Tuning a minibinder against an isochorismatase family protein

The starting design was a 79-residue minibinder with no settled way of sitting on its target, an isochorismatase family protein from Pseudomonadota. All structures and binding effects here are computed predictions, not measurements.

Target, possibly one domain of the protein: MSAVPSPKRALLVIDMQVGLFHGPDRPHDGERVLANINRLIRRAHEAGAPVFAVRHTGPAGSPIAPDAPLAALLPELAIDTAHDIVFDKTRSSC

Starting design: GEALSPRRVRELIRRAPLVEIASPRLPAAIASPDAVVRREELSPDGRRFALELESVEGPFEVVFERDDEGEVRVRIRRR

This is the structural model for those sequences.
């Protein structure tokens, strides 16, 4: 009898960016949060499940404009840029 | 950008019928139960894909939508 595979879980990783992680809204226990999120990302990769990273971005010229250094995903985040998908969320709507 | 559309997002999520949300401002969600997809909707023109999720932290809506400039954006909203 074969083991029944667990259902895959899509993972949405939200706001793990330089300016949000180290700024005034930084998480209380940032090292643990990062380690936990990276564990989830690696688990999703091992399961072949999709991983999405969502960035909070601001308007052009703002500190978290899409091209601003503070908008970048944390370098320690285990996102695989070749396979994982990055989207921006915006405050302005069309 | 253009290689990834809301229709393509739907295809990827259908391979994973459960959704997990992780955020530095919601650490409990990282260590806690999965959101269950309650409903999904792809608009007829393929420009909008919406998920209604039920989680222990309450209902969420996640919308992938192509804006007027052709970029796919994400909106996340508690209900």
């Amino acid at each position: 009898m074969s083991a029944v595979p667990s259902p895959k879980r899509a993972l949405l990783v939200i706001d793990m960016q330089v300016g949000l992680f180290h700024g005034p809204d930084r998480p209380h226990d940032g090292e643990r949060v990062l380690a936990n999120i990276n564990r989830l990302i690696r688990r999703a990769h091992e399961a072949g499940a999709p991983v999405f990273a969502v960035r909070h971005t601001g308007p052009a010229g703002s500190p978290i404009a899409p091209d601003a250094p503070l908008a970048a995903l944390l370098p320690e985040l285990a996102i695989d840029t070749a396979h994982d998908i990055v989207f921006d969320k915006t405050r302005s709507s069309c | 950008g253009e290689a990834l559309s809301p229709r393509r997002v739907r295809e990827l999520i259908r391979r994973a019928p459960l959704v997990e949300i992780a955020s530095p401002r919601l650490p409990a969600a990282i260590a806690s139960p999965d959101a269950v997809v309650r409903r999904e909707e792809l608009s007829p023109d393929g420009r909008r894909f919406a998920l209604e999720l039920e989680s222990v932290e309450g209902p969420f809506e996640v919308v992938f939508e192509r804006d007027d400039e052709g970029e796919v954006r994400v909106r996340i909203r508690r209900r």

A script chose the mutations, always making them in the template, meaning the best design so far. Mutations always refer to binder residues.

The first design changed Glu20 to Phe and Val74 to Ile, both in strands and neither with defined contacts. Grafting these onto the template loosened its predicted grip. The variant had no reliable placement either, so contacts could not explain the drop.

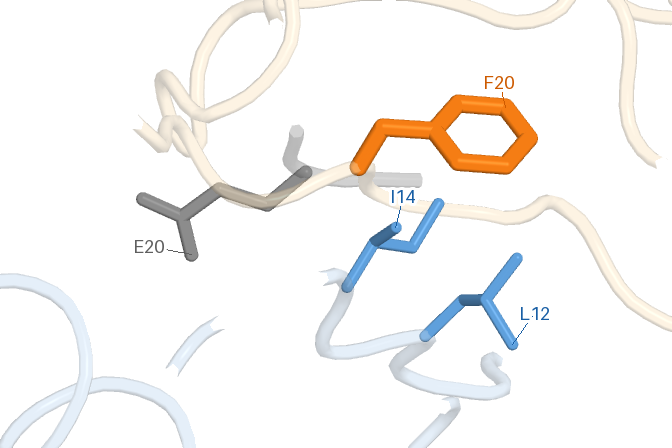
Glu20 to Phe near target Leu12 and Ile14, with the binders superimposed, the old side chain gray, the new one orange and target residues blue. Dashes in these pictures mark polar contacts in a single prediction; a bond that most other predictions lack is treated as absent in the text.

The next design paired Ala16 to Gly, in a loop, with Glu20 to Tyr, again with no known contacts to lose. Predicted affinity decreased, and the binder remained unplaced. Both aromatic replacements for Glu20 had now fared worse, though neither was tested alone.

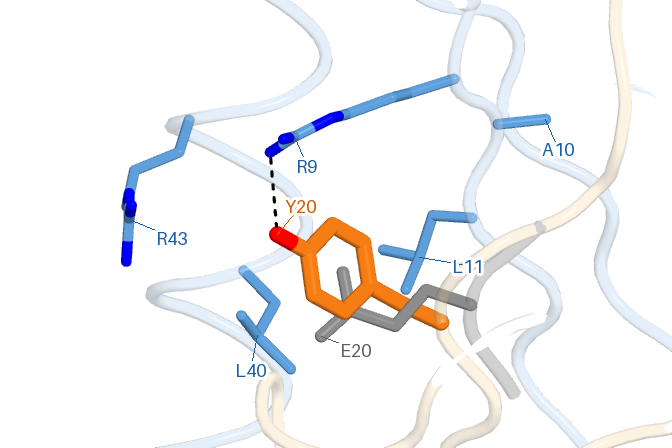
Glu20 to Tyr, with target Arg9, Leu40 and Arg43.

Ile30 to Val trimmed a loop residue, while Ile76 to Tyr enlarged a strand residue. Neither isoleucine had an established partner. Where these mutations were made, computed affinity slipped, with no trustworthy pose to show why.

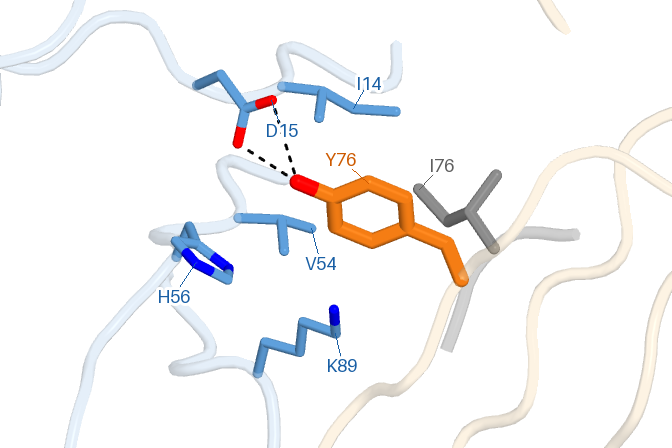
Ile76 to Tyr, with target Ile14, Val54 and His56.

Pro27 to Met, in a loop, came with Arg75 to Asn, in a strand, both at positions without defined contacts. Modelled with the target, this variant seemed a weaker binder. Its placement stayed uncertain, as did the cause.

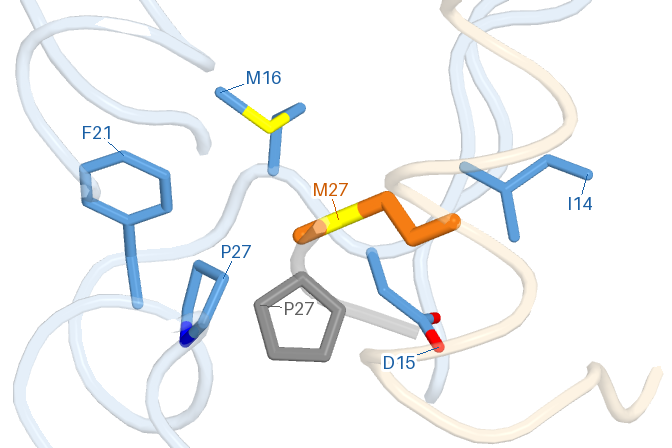
Pro27 to Met in superimposed binders, near target Met16, Phe21 and Pro27.

Leu4 to Met and Leu12 to Glu altered an early loop and the first helix, where the leucines had no known partners. With both in place, the target was predicted to be engaged about as well as before. A tie between two unplaced binders revealed little, and the starting design remained the template.

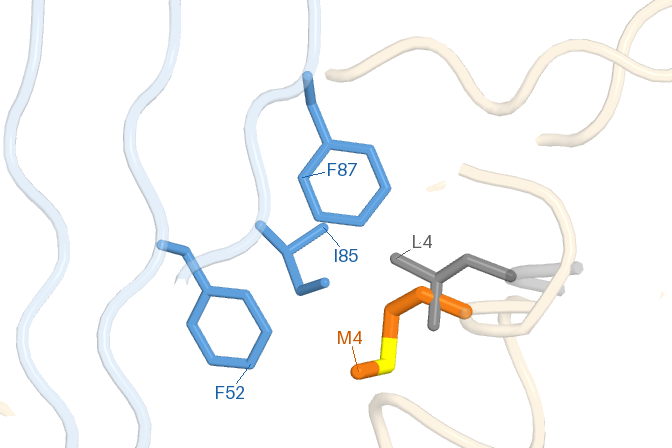
Leu4 to Met, with target Phe52, Ile85 and Phe87.

Glu2 to Pro and Arg25 to Tyr replaced two charged loop residues, neither with assigned contacts. The takeaway was that predicted binding improved, and this design became the template. The binder now had a defined pose. Tyr25 lay against target Asp15 and hydrogen-bonded to the backbone of target Leu20 and Asp25, while Pro2 made no lasting contact. Tyrosine's broad ring and hydroxyl plausibly anchored the loop, although the mutations were not separated.

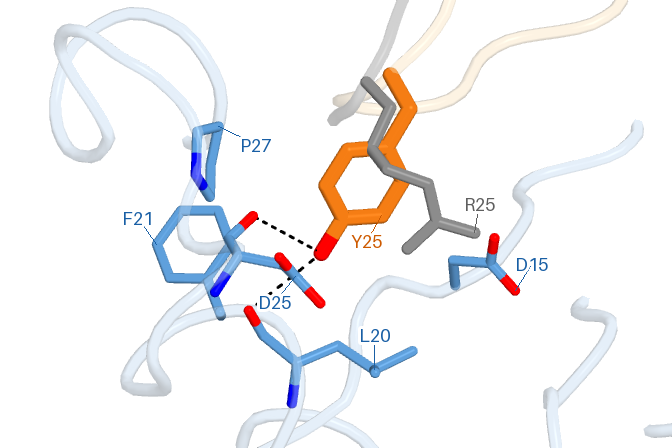
Arg25 to Tyr, with target Asp15, Leu20 and Asp25.

Phe64 to Ile and Arg75 to Gln came next, both in strands. Phe64 had rested on target Phe87, and Arg75 had only grazed target Thr90. Adding the pair greatly loosened the modelled grip, and the pose was lost. Breaking up the contact between aromatic rings was a likely cause, though Gln75 may have contributed.

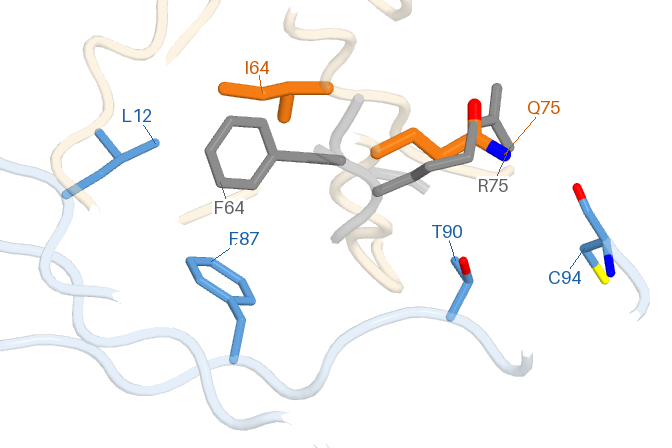
Phe64 to Ile and Arg75 to Gln, overlaid on the template's pose near target Phe87 and Thr90.

Another design combined Ala16 to Gly with Tyr25 to Arg. Ala16 had nestled against target Lys8, Arg9, Ala10 and Pro50, and Tyr25 had held the target around Asp15, Leu20 and Asp25. Expected affinity fell sharply, and no dependable pose remained. This fitted the idea of a tyrosine anchor, but glycine also removed a contacting methyl group and may have made its loop floppier.

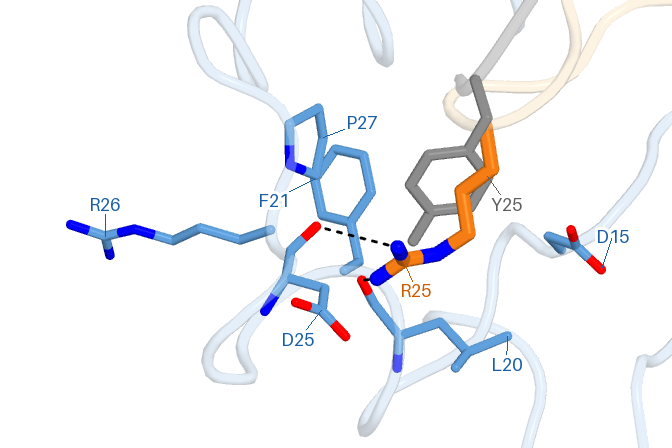
Tyr25 to Arg, with target Asp15, Leu20 and Asp25.

Arg15 to Phe changed a helix residue that brushed target Lys8, and Pro24 to Val changed a loop residue set against target Asp15, Met16 and Pro27. Where both were made, predicted affinity plunged and the binder lost its placement. Proline's rigid ring may have been shaping the loop that presented Tyr25.

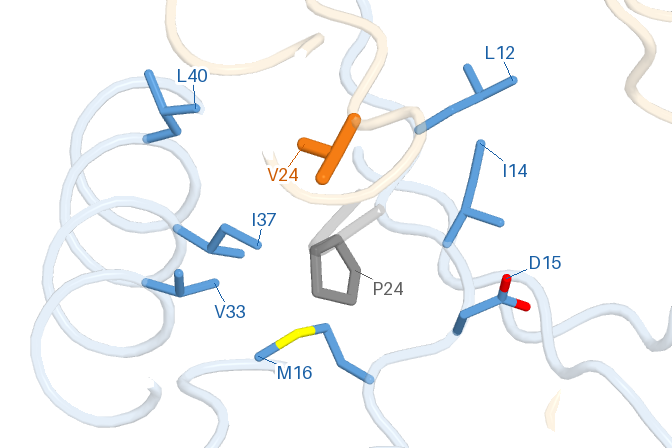
Pro24 to Val, overlaid on the template's pose near target Asp15 and Met16.

Ala22 to Gln was paired with Ala29 to Val. Ala22, in the first strand, had made backbone hydrogen bonds with target Leu12 and Ile14 and touched target Ile37, while Ala29 had no persistent partner. The modelled variant seemed a weaker binder and had no clear pose. Glutamine was perhaps too long and polar for the spot beside target Ile37.

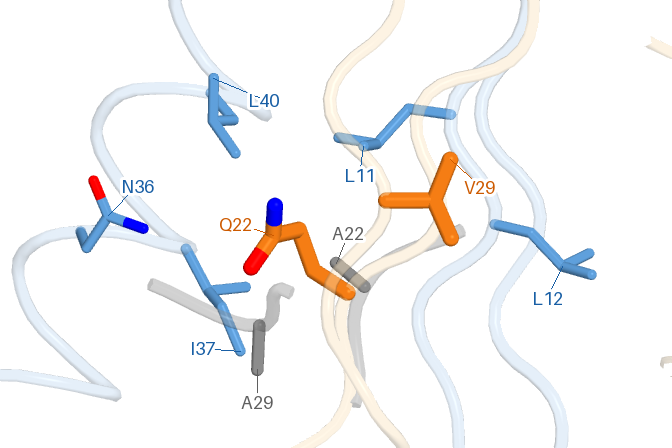
Ala22 to Gln and Ala29 to Val, with target Leu12, Ile37 and Leu40.

Leu18 to Ala and Val19 to Leu altered neighbors in that same strand. Leu18 had leaned on target Pro7 and Arg9 and made a backbone hydrogen bond with target Ala10. Val19 had skimmed target Ala10 and Leu12. With these in place, the target was predicted to be engaged far better, and the design became the template.

Ala18 kept the backbone bond and the Arg9 contact, and Leu19 sat more fully against target Ala10. Elsewhere, binder Leu4 reached target Phe87 and binder Pro17 met target Lys8, while contacts from binder Leu12 and Ala16 to target Pro50, and from binder Asp34 to target Arg9, disappeared. Shifting bulk along the strand may have let the whole binder seat better.

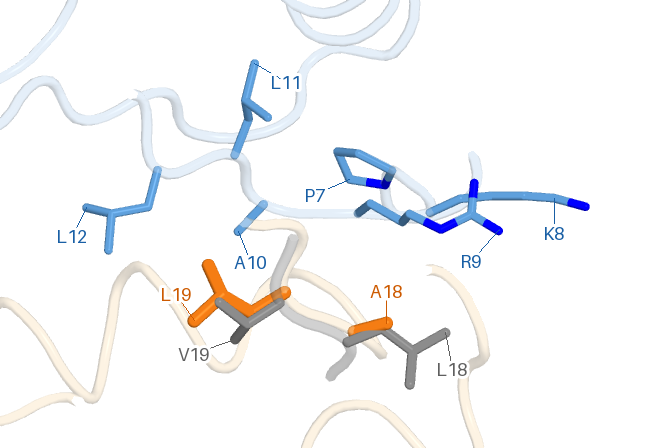
Leu18 to Ala and Val19 to Leu, with target Pro7, Arg9 and Ala10.

Pro17 to Glu and Leu19 to Val followed, replacing a loop residue that touched target Lys8 and the strand residue on target Ala10. The upshot was that computed binding held steady, so the template stayed. Glu17 met target Pro7 and formed a backbone hydrogen bond with target Lys8, while Val19 only skimmed target Ala10 and Leu12. Binder Leu12 regained target Pro50, but binder Ile21 lost target Leu12. Gains and losses may have cancelled.

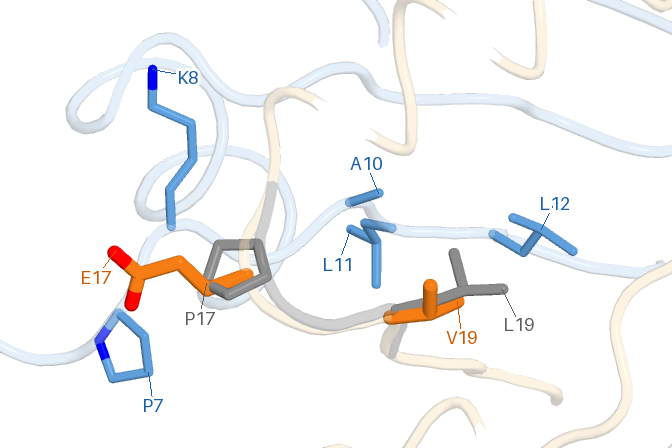
Pro17 to Glu and Leu19 to Val, with target Pro7, Lys8 and Ala10.

Leu19 to Val then appeared with Ala31 to Gly. Leu19 had covered target Ala10, and Ala31, in a loop, had lightly touched target Arg9. Grafting these onto the template weakened its predicted hold. Val19 hardly reached target Ala10 and Gly31 had no stable contact. A new salt bridge from binder Asp34 to target Arg9 apparently could not make up for the thinner packing.

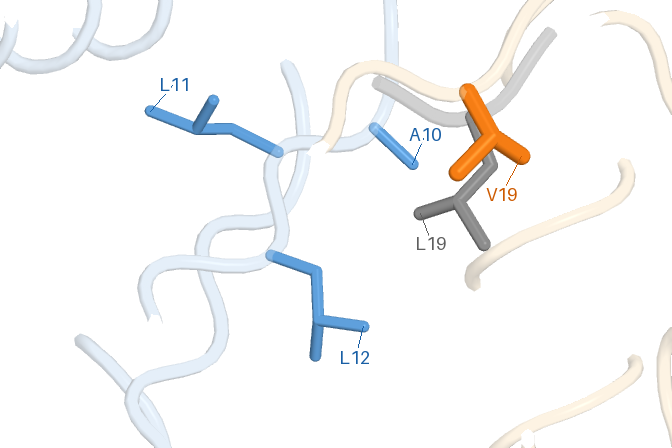
Leu19 to Val, with target Ala10, Leu11 and Leu12.

Leu19 to Met and Ile21 to Leu exchanged hydrophobic strand residues that had lain on target Ala10 and on target Leu12 and Ile14, respectively. Expected affinity decreased. Both replacements kept those partners, but binder Arg73 lost its salt bridge to target Asp88. A subtle change of shape may have shifted the binder, though the local contacts did not explain the result.

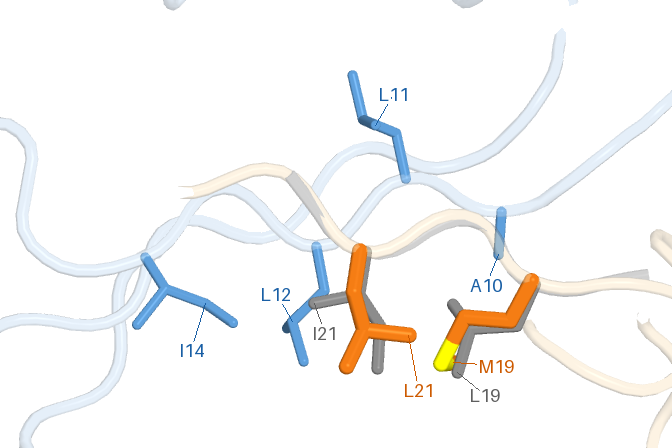
Leu19 to Met and Ile21 to Leu, with target Ala10, Leu12 and Ile14.

Ala18 to Asp and Ser23 to Asp added negative charge. Ala18 had touched target Arg9 and backbone-bonded to target Ala10, and Ser23, in a loop, had grazed target Ile14 and Ile37. Where these were made, modelled affinity dropped steeply and the pose dissolved. Aspartate suits strands poorly, and a charge beside two isoleucines would probably be costly too.

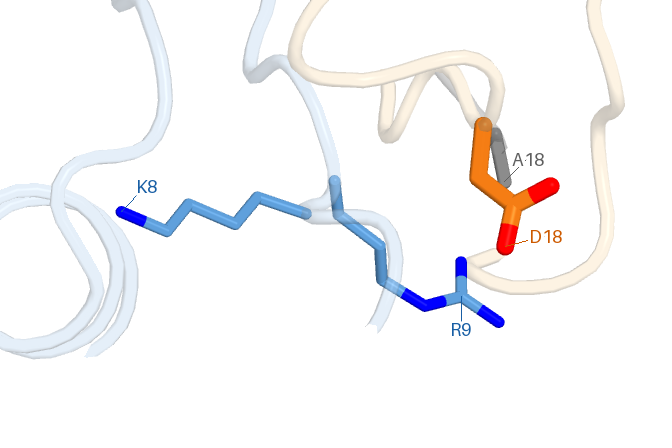
Ala18 to Asp, with target Lys8 and Arg9.

Ile21 to Arg came with Arg73 to Lys. Ile21 had lain on target Leu12 and Ile14. Arg73, in the fifth strand, had formed a salt bridge with target Asp88 and run along target Lys89 and Thr90, close to the like charge of target Arg91. The modelled variant seemed a much weaker binder, with no reliable placement. Putting a charge on a hydrophobic patch was the likelier problem, although lysine may also have bridged less well.

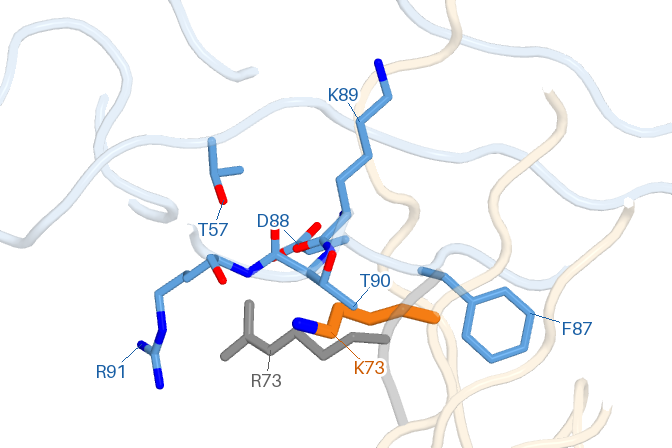
Arg73 to Lys, overlaid on the template's pose near target Asp88, Thr90 and Arg91.

Ser23 to Val and Ile76 to Trp added bulk around target Ile14, which Ser23 had brushed, along with target Ile37, and Ile76 had pressed against. With both in place, predicted engagement was far worse and the pose vanished. Crowding was a plausible reason, since even a greasy surface has limited room.

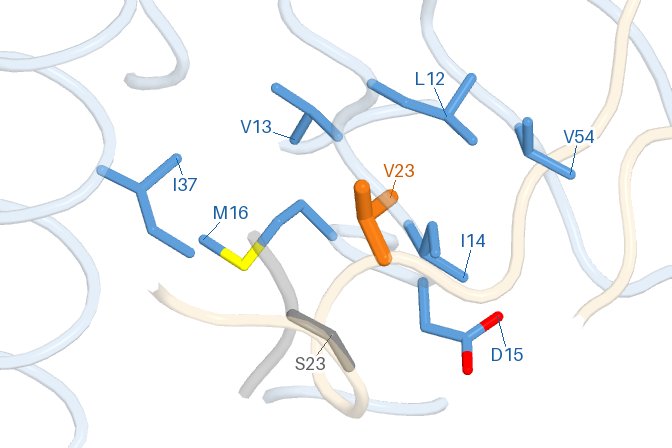
Ser23 to Val, overlaid on the template's pose near target Ile14 and Ile37.

Pro24 to Ile was combined with Val74 to Gly. Pro24 had fitted against target Asp15, Met16, Phe21 and Pro27. Val74 had contacted target Val54 and Phe87 and made backbone hydrogen bonds with target Asp88 and Thr90. The takeaway was that computed binding deteriorated badly, leaving the binder unplaced. Glycine probably removed packing and destabilized the strand, while losing proline may again have relaxed the loop.

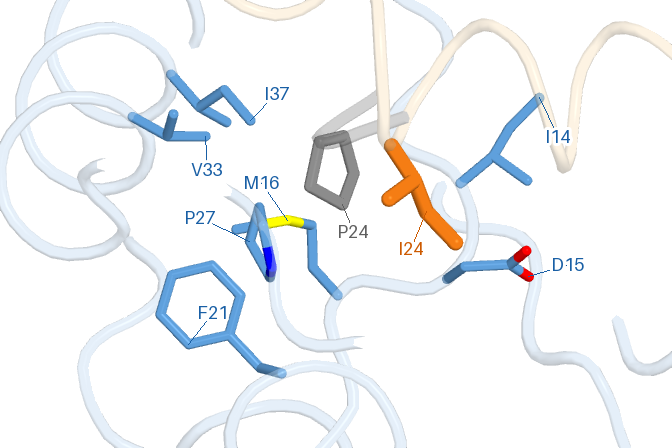
Pro24 to Ile, with target Asp15, Met16, Phe21 and Pro27.

Leu4 to Ile joined Pro17 to Glu. Leu4 had rested on target Ile85 and Phe87, and Pro17 on target Lys8. Grafting them onto the template improved its predicted grip, and both were kept. Ile4 retained the same partners, Glu17 again touched target Pro7 and backbone-bonded to target Lys8, and binder Leu12 regained target Pro50. Unlike proline, glutamate has a backbone NH to donate, which may have extended the strand pairing, this time with Leu19 intact. Neither mutation was tested alone.

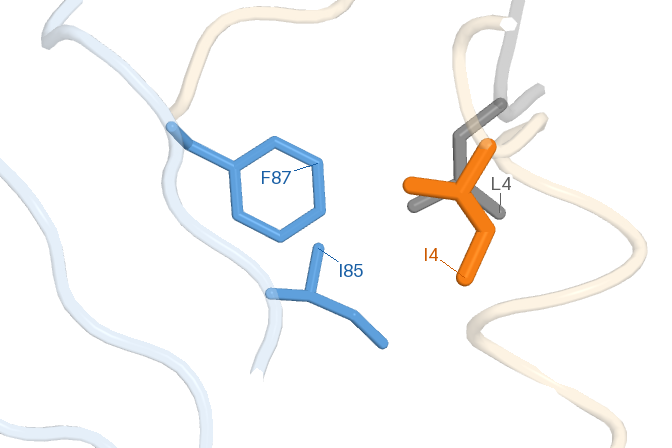
Leu4 to Ile, with target Ile85 and Phe87.

That design was the best overall, with a confidently modelled interface and far better predicted binding than the start. It carried Glu2 to Pro, Leu4 to Ile, Pro17 to Glu, Leu18 to Ala, Val19 to Leu and Arg25 to Tyr.

Final design: GPAISPRRVRELIRRAEALEIASPYLPAAIASPDAVVRREELSPDGRRFALELESVEGPFEVVFERDDEGEVRVRIRRR

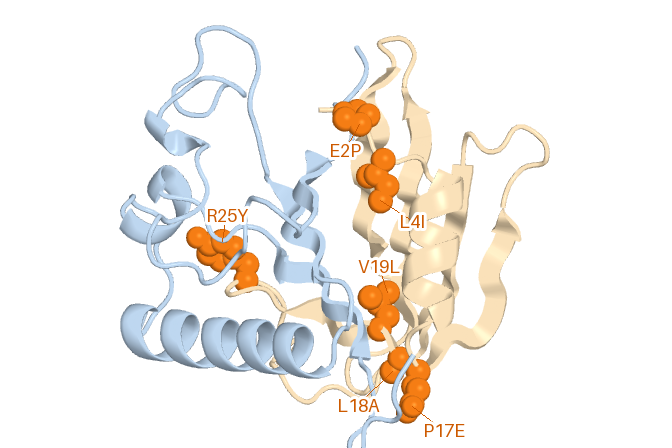
The whole final complex, with the target pale blue, the binder pale orange and side chains that differ from the start as orange spheres.

For this target, the predictions favor backbone pairing along two stretches. Binder residues 17 to 22 pair with target Lys8, Ala10, Leu12 and Ile14, and binder Val74 pairs with target Asp88 and Thr90. The first stretch did best with a non-proline residue at 17, small alanines at 18 and 22, leucine at 19 and isoleucine at 21.

They also favor well-fitted hydrophobic side chains. Binder Ile21, Val62 and Ile76 cover the patch at target Leu12 and Ile14, while binder Ile4, Val9, Leu12, Ile13, Phe64, Val72 and Val74 gather around target Phe52 and Phe87. Binder Pro24 and Tyr25 supply a rigid loop and a hydrogen-bonding ring near target Asp15, Met16 and Leu20. Salt bridges complete the model, from binder Glu20 to target Arg9 and Arg43, binder Arg73 to target Asp88, and binder Glu69 to target Arg91.

The predictions disfavor charge at binder positions 18, 21 and 23, aromatics at 20 and 76, extra bulk at 22 and 23, glycine at 16 and 74, and giving up Pro24, Tyr25 or Phe64. Because every mutation came in a pair, each of these single-position preferences remains an inference.